# Editing a nanobody against a ribonuclease P protein

The target is the ribonuclease P protein component from Candidatus Fermentithermobacillaceae.

Target sequence: MSRGRIPAPSYSKVYKQGRSVANRYLVLYFLSDDAVKMGVSVSARLGKATQRNKIRRRVKEAFRHLGPSATGGGQFAFIARKKAREATYEEIEKAVRDLVRRMNP

Starting nanobody, numbered sequentially along the chain: QVQLVETGGGLVQPGGSLRLSCTASGFDFKYFSMNWVRQAPGKGLEWLSLIDDDDSEQSYADSVKGRFTISRDNAKNTLYLQMNSLQPDDTAVYFCARSFNEYGDHEGLNNAHWGQGTQVTVSS

Backbone model:
């Protein structure tokens, strides 16, 4: 599924050069690459560390469930929006699937 | 491709007003917080204002509070800056920016998409 994290210097490249799409819960930045890498950014303003880690885990799990054929190769940088704090797992899963599908990787 | 195009700059006398516009394309404008930033001659970038995406909360730098008003029209993919009581110190190139996160902090603006800017000159 997810093979690794986007390295810290690569985030700037993904944000600046990658394509971006958004829905109610998440923003996704995508830059094509040979291997699948992903990361999830959750602002401290969205809650305590436990709440932020819950959001990260849900997005990572939802991304993992898509499988390699749905994602293709690339760097997937997700950013949680304010409404992700209140979202159910099903809403996060649908949001992840929506954004990845719209990237057509 | 993200594109941001600023218009509405020009020459204005002290005490005057201008309204800047920024037309956005290449992304879902309504889901992104938007910022105004300026650069005076020979100076660094100065963040001025941010407007949130869905609850329309606004924030302002102290230097422009009470004089400038940020607003947006999501149906027209357009961001606005109403500038009143302009003074020579407001002379600058004004940029709109889409931060990569929902905040106008250094991290969000460090990776932002920027427009080309519009010149505002305040002089007699």
């Amino acid at each position: 599924m997810s093979r690794g994290r986007i390295p810290a210097p690569s985030y700037s490249k993904v944000y600046k050069q990658g394509r971006s799409v958004a829905n109610r819960y998440l923003v996704l930045y995508f830059l094509s690459d040979d291997a699948v890498k992903m990361g999830v950014s959750v602002s401290a303003r969205l809650g305590k560390a436990t709440q932020r880690n819950k959001i990260r885990r849900r997005v990572k799990e939802a991304f993992r469930h898509l499988g390699p054929s749905a994602t293709g190769g690339g760097q997937f940088a997700f950013i949680a929006r304010k409404k992700a704090r209140e979202a159910t797992y099903e809403e996060i899963e649908k949001a992840v699937r929506d954004l990845v599908r719209r990237m057509n990787p | 491709q993200v594109q941001l195009v600023e218009t509405g700059g020009g020459l204005v006398q002290p005490g005057g007003s201008l309204r800047l516009s920024c037309t956005a394309s290449g992304f879902d404008f309504k889901y992104f917080s938007m910022n105004w930033v300026r650069q005076a001659p020979g100076k660094g970038l100065e963040w001025l204002s941010l407007i949130d995406d869905d609850d329309s909360e606004q924030s302002y730098a102290d230097s422009v509070k009470g004089r400038f008003t940020i607003s947006r029209d999501n149906a027209k993919n357009t961001l606005y800056l109403q500038m009143n009581s302009l003074q020579p110190d407001d002379t600058a190139v004004y940029f709109c920016a889409r931060s990569f996160n929902e905040y106008g902090d250094h991290e969000g603006l460090n990776n932002a998409h920027w427009g080309q800017g519009t010149q505002v000159t305040v002089s007699s």

Every structure and every effect on binding described here comes from computation, not experiment.

Step 1. With E102D and Y103I, predicted binding strength seems about level with the start. In the binder's CDR3 loop, the shorter Asp102 keeps the salt bridge to target Arg81. Ile103 rests against target Ser43 and Arg45, as tyrosine does, and also reaches Leu46, so a hydrophobic side chain without a ring appears acceptable here. Neither edit is kept.

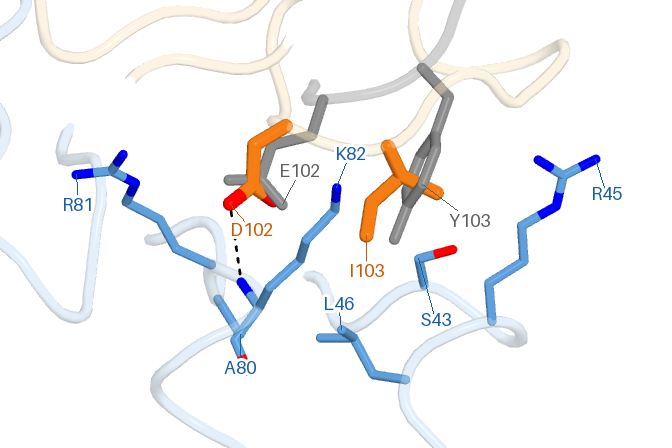
E102D and Y103I, with old side chains gray, new ones orange and target residues, including Arg45, Leu46 and Arg81, blue. Here and below, any dashes link polar atoms that lie close in one sampled model; the text goes by what most predictions agree on, which may be fewer bonds.

Step 2. Compared with the start, the N110V and N111D variant ranks lower for predicted binding. In the starting CDR3, Asn110 grazes target Lys16, while Asn111 hydrogen-bonds to target Ser12 and lies against Tyr15. The variant cannot be placed reliably on the target, so the fate of those contacts is unknown.

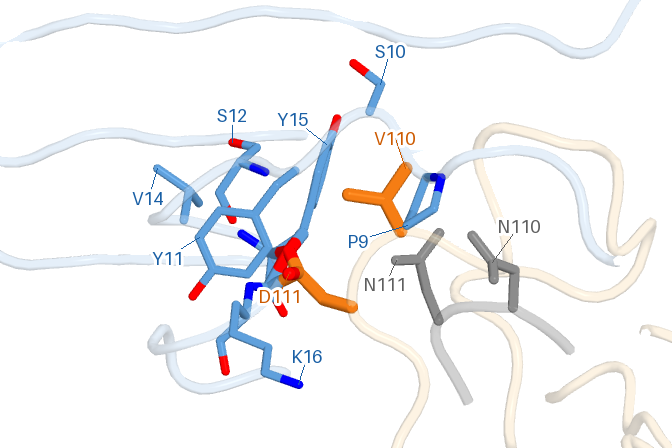
N110V and N111D near target Ser12, Tyr15 and Lys16.

Step 3. There is reason to expect that Y103F with N111F makes binding neither much stronger nor much weaker. Binder Phe103 spreads further than tyrosine, adding target Leu46, Arg81 and Lys82. Binder Phe111 gives up target Ser12 and Tyr15 and only brushes Lys16. A gain may be offsetting a loss, and the start remains the best design so far.

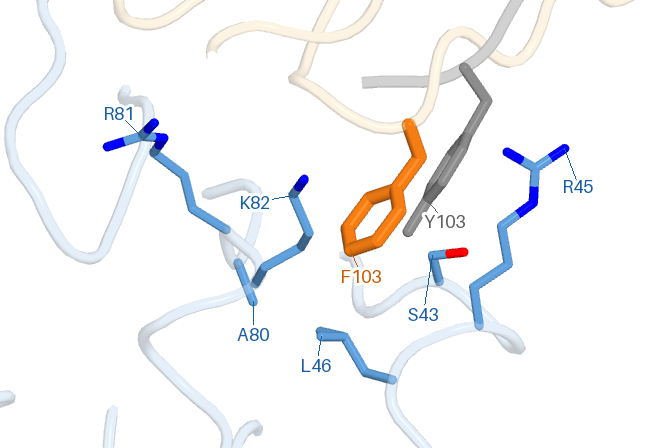
Y103F among target Ser43, Arg45, Leu46, Arg81 and Lys82.

Step 4. Taken together, S99D and N111F appear to disfavor binding in the prediction. CDR3 Ser99 originally just reaches target Tyr29, and the variant has no dependable bound structure. Since Phe111 is tolerated in step 3, suspicion falls on placing a charge at 99, though neither edit is tested alone.

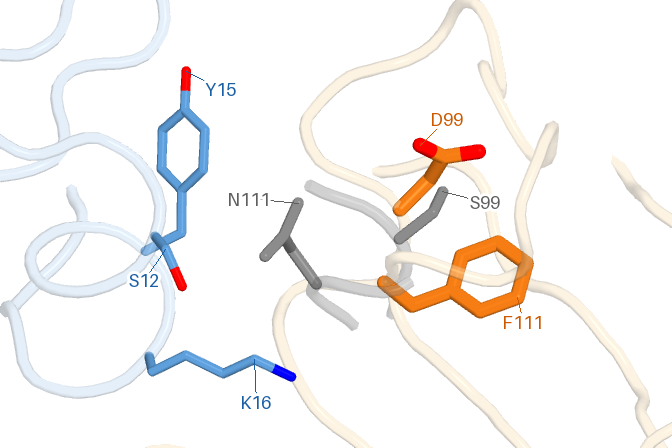
S99D and N111F with target Ser12, Tyr15 and Lys16.

Step 5. Under Y31H and N111I, predicted affinity moves sharply downward. Tyr31, in the starting CDR1, lies against target Ala22 and Asn23, and its backbone hydrogen-bonds to target Arg81. Histidine offers a smaller ring, and isoleucine cannot reproduce binder Asn111's side-chain hydrogen bond. Either could matter, but the variant's placement is too uncertain to tell.

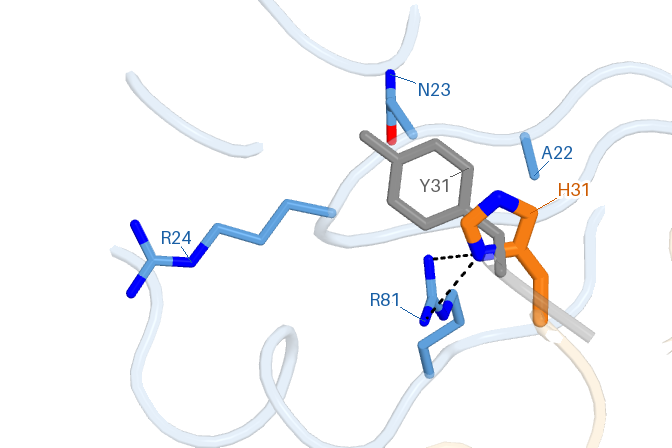
Y31H beside target Ala22, Asn23, Arg24 and Arg81.

Step 6. Set against the start, the D53E and A112L variant ranks lower for computed binding. CDR2 Asp53 originally forms a salt bridge with target Arg81, while CDR3 Ala112 has no lasting contact. Glutamate preserves the charge, and without a trustworthy model of the complex, the drop goes unexplained.

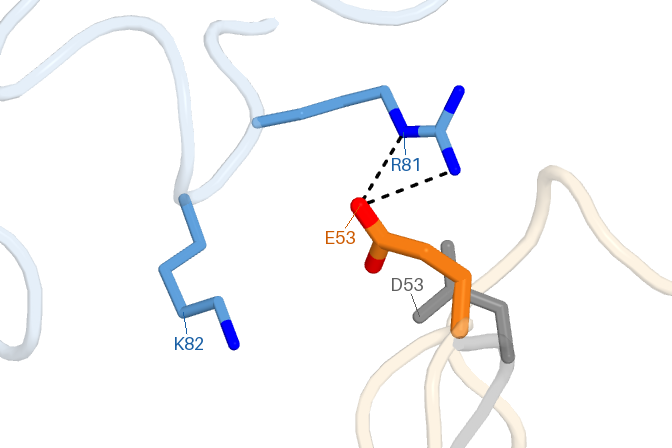
D53E near target Arg81 and Lys82.

Step 7. Predicted binding for Y103Q with N111E seems far weaker than for the start. The binder loses the ring that rests on target Ser43 and Arg45, and an acid replaces the amide that bonds to target Ser12. No clear bound arrangement emerges. Lost hydrophobic surface at 103 is a plausible cause, but step 2 also fares poorly with an acid at 111.

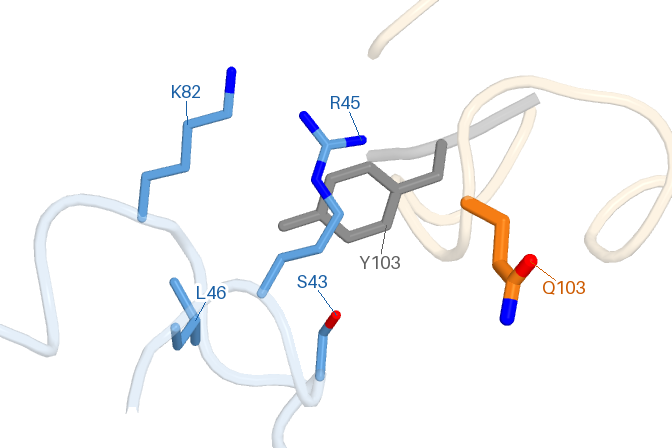
Y103Q, laid onto the earlier design's pose, with target Ser43, Arg45, Leu46 and Lys82.

Step 8. There is reason to expect that E102D with Y103W makes binding stronger. Binder Asp102 retains the salt bridge to target Arg81 and the hydrogen bond to the Lys82 backbone. Binder Trp103 covers target Ser43 and Arg45 and extends to Leu46 and Lys82. Step 1 differs only in having isoleucine at 103, so the advantage over that variant belongs to tryptophan. Its broad ring probably suits the leucine and the long hydrocarbon stems of arginine and lysine. Both edits carry forward.

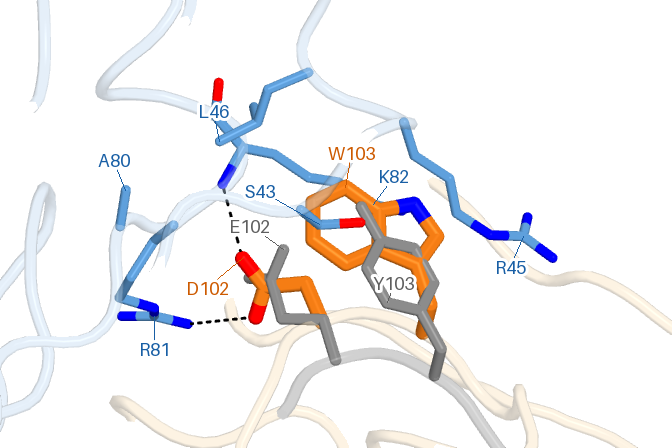
E102D and Y103W among target Ser43, Arg45, Leu46, Arg81 and Lys82.

Step 9. As a pair, D53G and D102N appear roughly neutral for predicted binding relative to the new best design. Both binder positions lose their salt bridges to target Arg81, although Asn102 still leans on it. Elsewhere, binder Asp28 gains a salt bridge to target Arg102, which may compensate. Charge pairing with Arg81 thus looks dispensable here, but the edits are not kept.

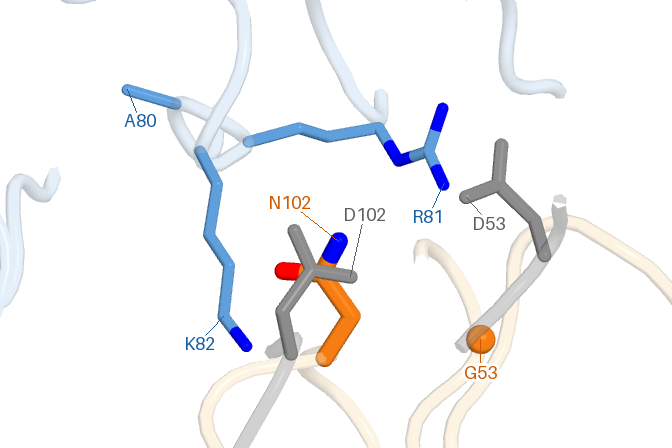
D53G and D102N near target Ala80, Arg81 and Lys82.

Step 10. Under F32H and E57D, modelled affinity moves downward. CDR1 Phe32 sits against target Ala22 and Val27, whereas histidine only skims them. In CDR2, Asp57 preserves glutamate's salt bridge to target Lys82. The likelier cause is therefore a smaller, more polar ring on a hydrophobic patch of the target's strands.

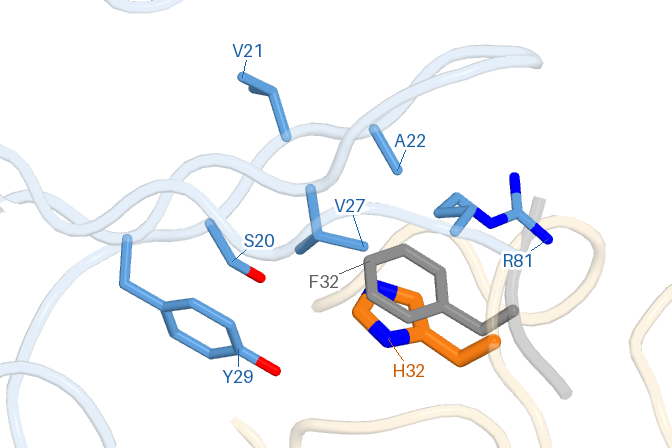
F32H beside target Ser20, Ala22, Val27 and Tyr29.

Step 11. Computed binding strength for F100M with A112L seems about level with the best design so far. In CDR3, Met100 keeps phenylalanine's contact with target Tyr15 and Ile79, and meets Tyr29 through a backbone hydrogen bond instead of packing. Binder Leu112 finds no stable partner. A flexible hydrophobic side chain can apparently stand in at 100, but neither edit is kept.

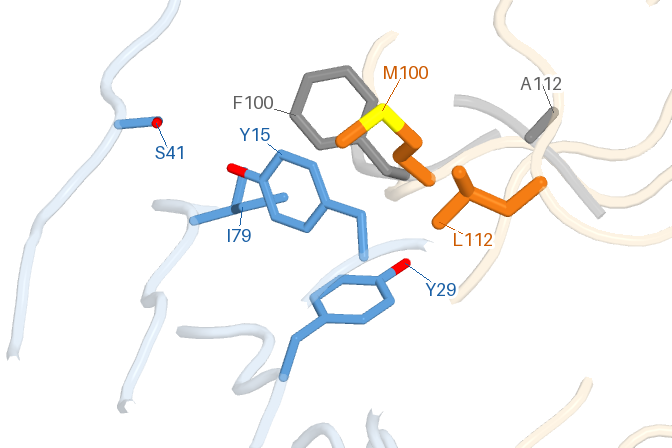
F100M and A112L with target Tyr15, Tyr29 and Ile79.

Step 12. Benchmarked against the best design so far, the F32Q and S99M variant ranks far lower for predicted binding. Glutamine replaces the binder ring facing target Ala22 and Val27, and methionine adds bulk near target Tyr29. The variant has no reliable placement. Steps 4 and 10 cast suspicion on changes at both positions, so either edit could be responsible.

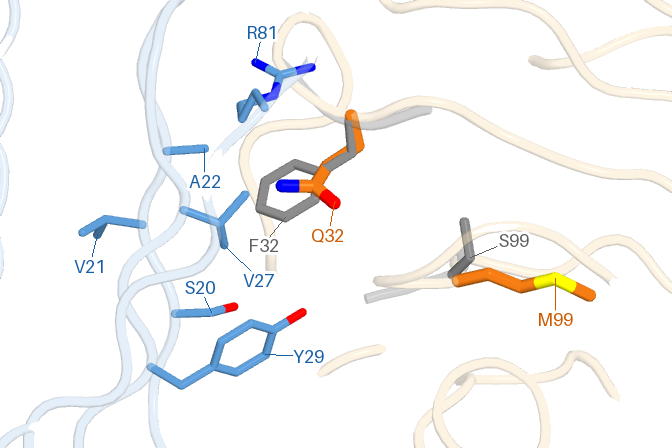
F32Q and S99M, laid onto the earlier design's pose, with target Ala22, Val27 and Tyr29.

Step 13. N101D with N111F is expected to make binding much stronger. Binder Asp101 settles against target Ile79, which asparagine hardly reaches. Binder Phe111 trades asparagine's contacts with target Ser12, Tyr15 and Lys16 for a hydrogen bond from its own backbone to Lys16. The backbone of binder Asp102 also gains a hydrogen bond to target Lys82. Extra negative charge may suit this basic surface, and N111F brings no gain in its earlier pairings, but neither edit is isolated. Both carry forward.

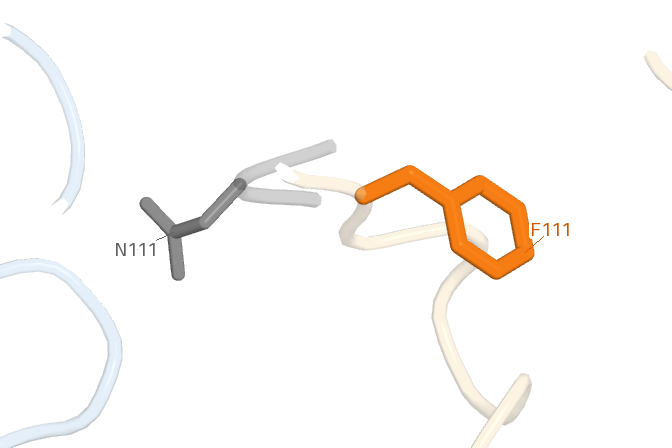
N111F, with the old binder laid onto the new pose and no target residue close enough to draw.

Step 14. Taken together, F100Y and D102Q appear to disfavor predicted binding strongly. Binder Tyr100 keeps the contacts with target Tyr15 and Tyr29. Binder Gln102 loses the salt bridge to target Arg81, and its neighbor Trp103 loses hydrogen bonds to target Arg45 and Ala80. Because uncharged asparagine is tolerated at 102 in step 9, extra length is a likelier problem than lost charge, though the new hydroxyl at 100 may contribute.

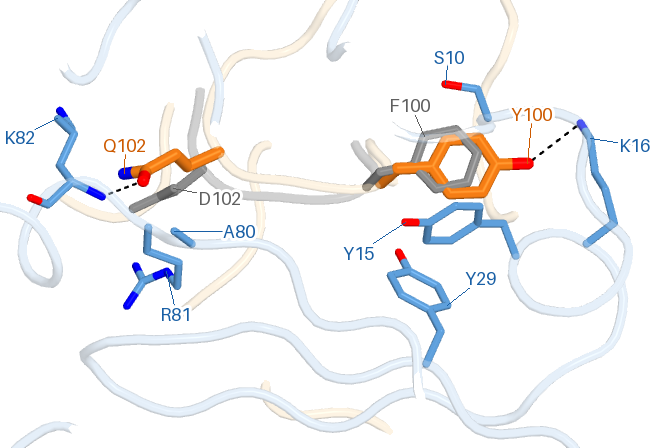
F100Y and D102Q with target Tyr15, Tyr29, Arg81 and Lys82.

Step 15. Under D53Y and D55G, predicted affinity moves upward. In CDR2, Tyr53 exchanges aspartate's salt bridge to target Arg81 for glancing contact with Arg81, Lys82 and Lys83. Binder position 55 has no persistent contact before or after. The contacts do not explain this gain, and removing acids shows that more negative charge is not always favored. Both edits carry forward.

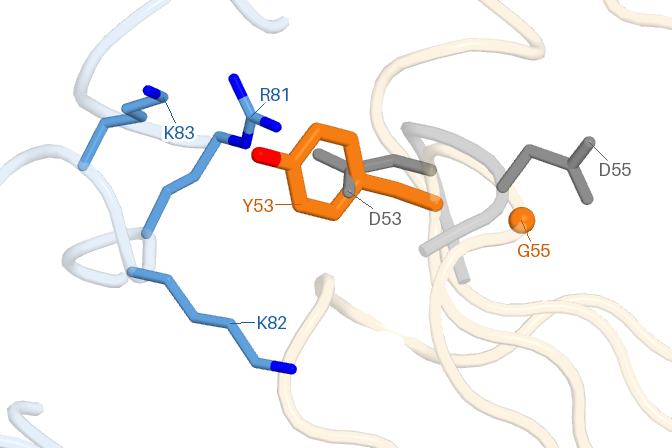
D53Y and D55G with target Arg81, Lys82 and Lys83.

Step 16. Modelled binding for D28T with D102E seems far weaker than for the best design so far. CDR1 Thr28 loses aspartate's salt bridge to target Arg102. Binder Glu102 still pairs with target Arg81 but no longer packs against Lys82, and binder Trp103 again loses its backbone hydrogen bond to target Arg45. As in step 14, a longer side chain at 102 may displace the loop, although the loss at 28 could matter too.

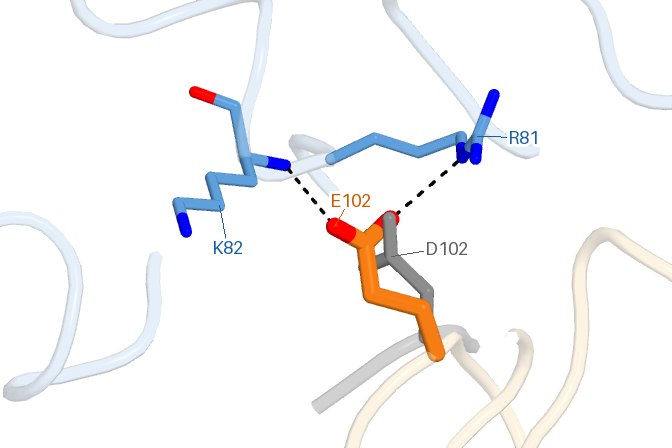
D102E beside target Arg81 and Lys82.

Step 17. Compared with the best design so far, the W103S and D105Y variant ranks far lower for predicted binding. Binder Trp103 spans target Ser43, Arg45, Leu46, Arg81 and Lys82, a surface serine is too small to cover, while binder Asp105 has no steady partner. Losing the ring is the likelier cause, but the variant's bound structure is too uncertain to confirm it.

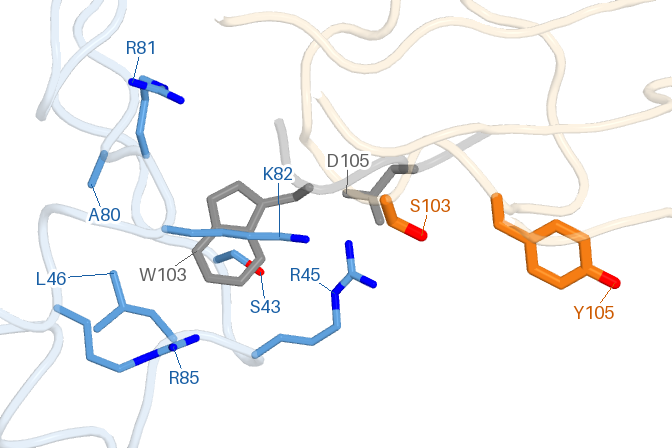
W103S and D105Y, laid onto the earlier design's pose, with target Ser43, Arg45, Leu46, Arg81 and Lys82.

The best design overall comes from step 15. It carries D53Y, D55G, N101D, E102D, Y103W and N111F, has a confidently modelled interface, and ranks far above the start for predicted binding.

Final sequence: QVQLVETGGGLVQPGGSLRLSCTASGFDFKYFSMNWVRQAPGKGLEWLSLIDYDGSEQSYADSVKGRFTISRDNAKNTLYLQMNSLQPDDTAVYFCARSFDDWGDHEGLNFAHWGQGTQVTVSS

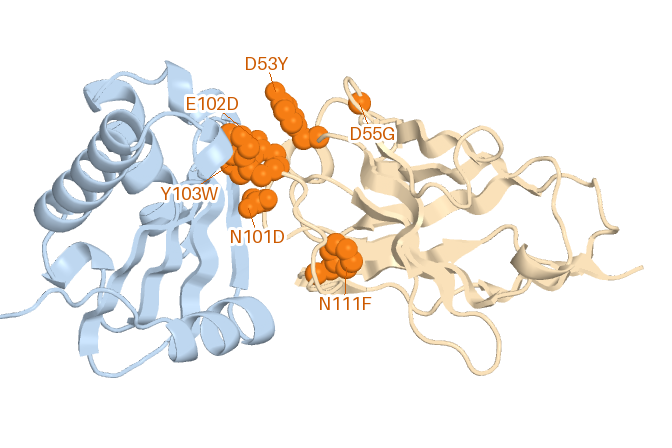
The whole final complex, with the target pale blue, the binder pale orange and side chains that differ from the start as orange spheres.

The predictions favor a binder whose CDR3 carries most of the interface. They prefer tryptophan at 103, spread between target Arg45, Leu46 and Lys82, and a short side chain such as aspartate at 102, beside target Arg81. Binder position 100 accepts hydrophobic phenylalanine or methionine against target Tyr15. The binder's Asp101 and Phe111 are favored as a pair, as are Tyr53 and Gly55.

Around this core, the favored binder keeps the aromatic Tyr31 and Phe32 over target Ala22, Asn23 and Val27. It also keeps acids at 28 and 52, paired with target Arg102 and Lys82 respectively, although 52 is never varied.

The predictions discourage small or polar replacements for binder Trp103, polar replacements at 31 and 32, and longer side chains at 102. They also disfavor charge or bulk at 99 and acids at 111. Each of these cautions rests on paired edits, so it is firmest where the same pattern recurs with different partners.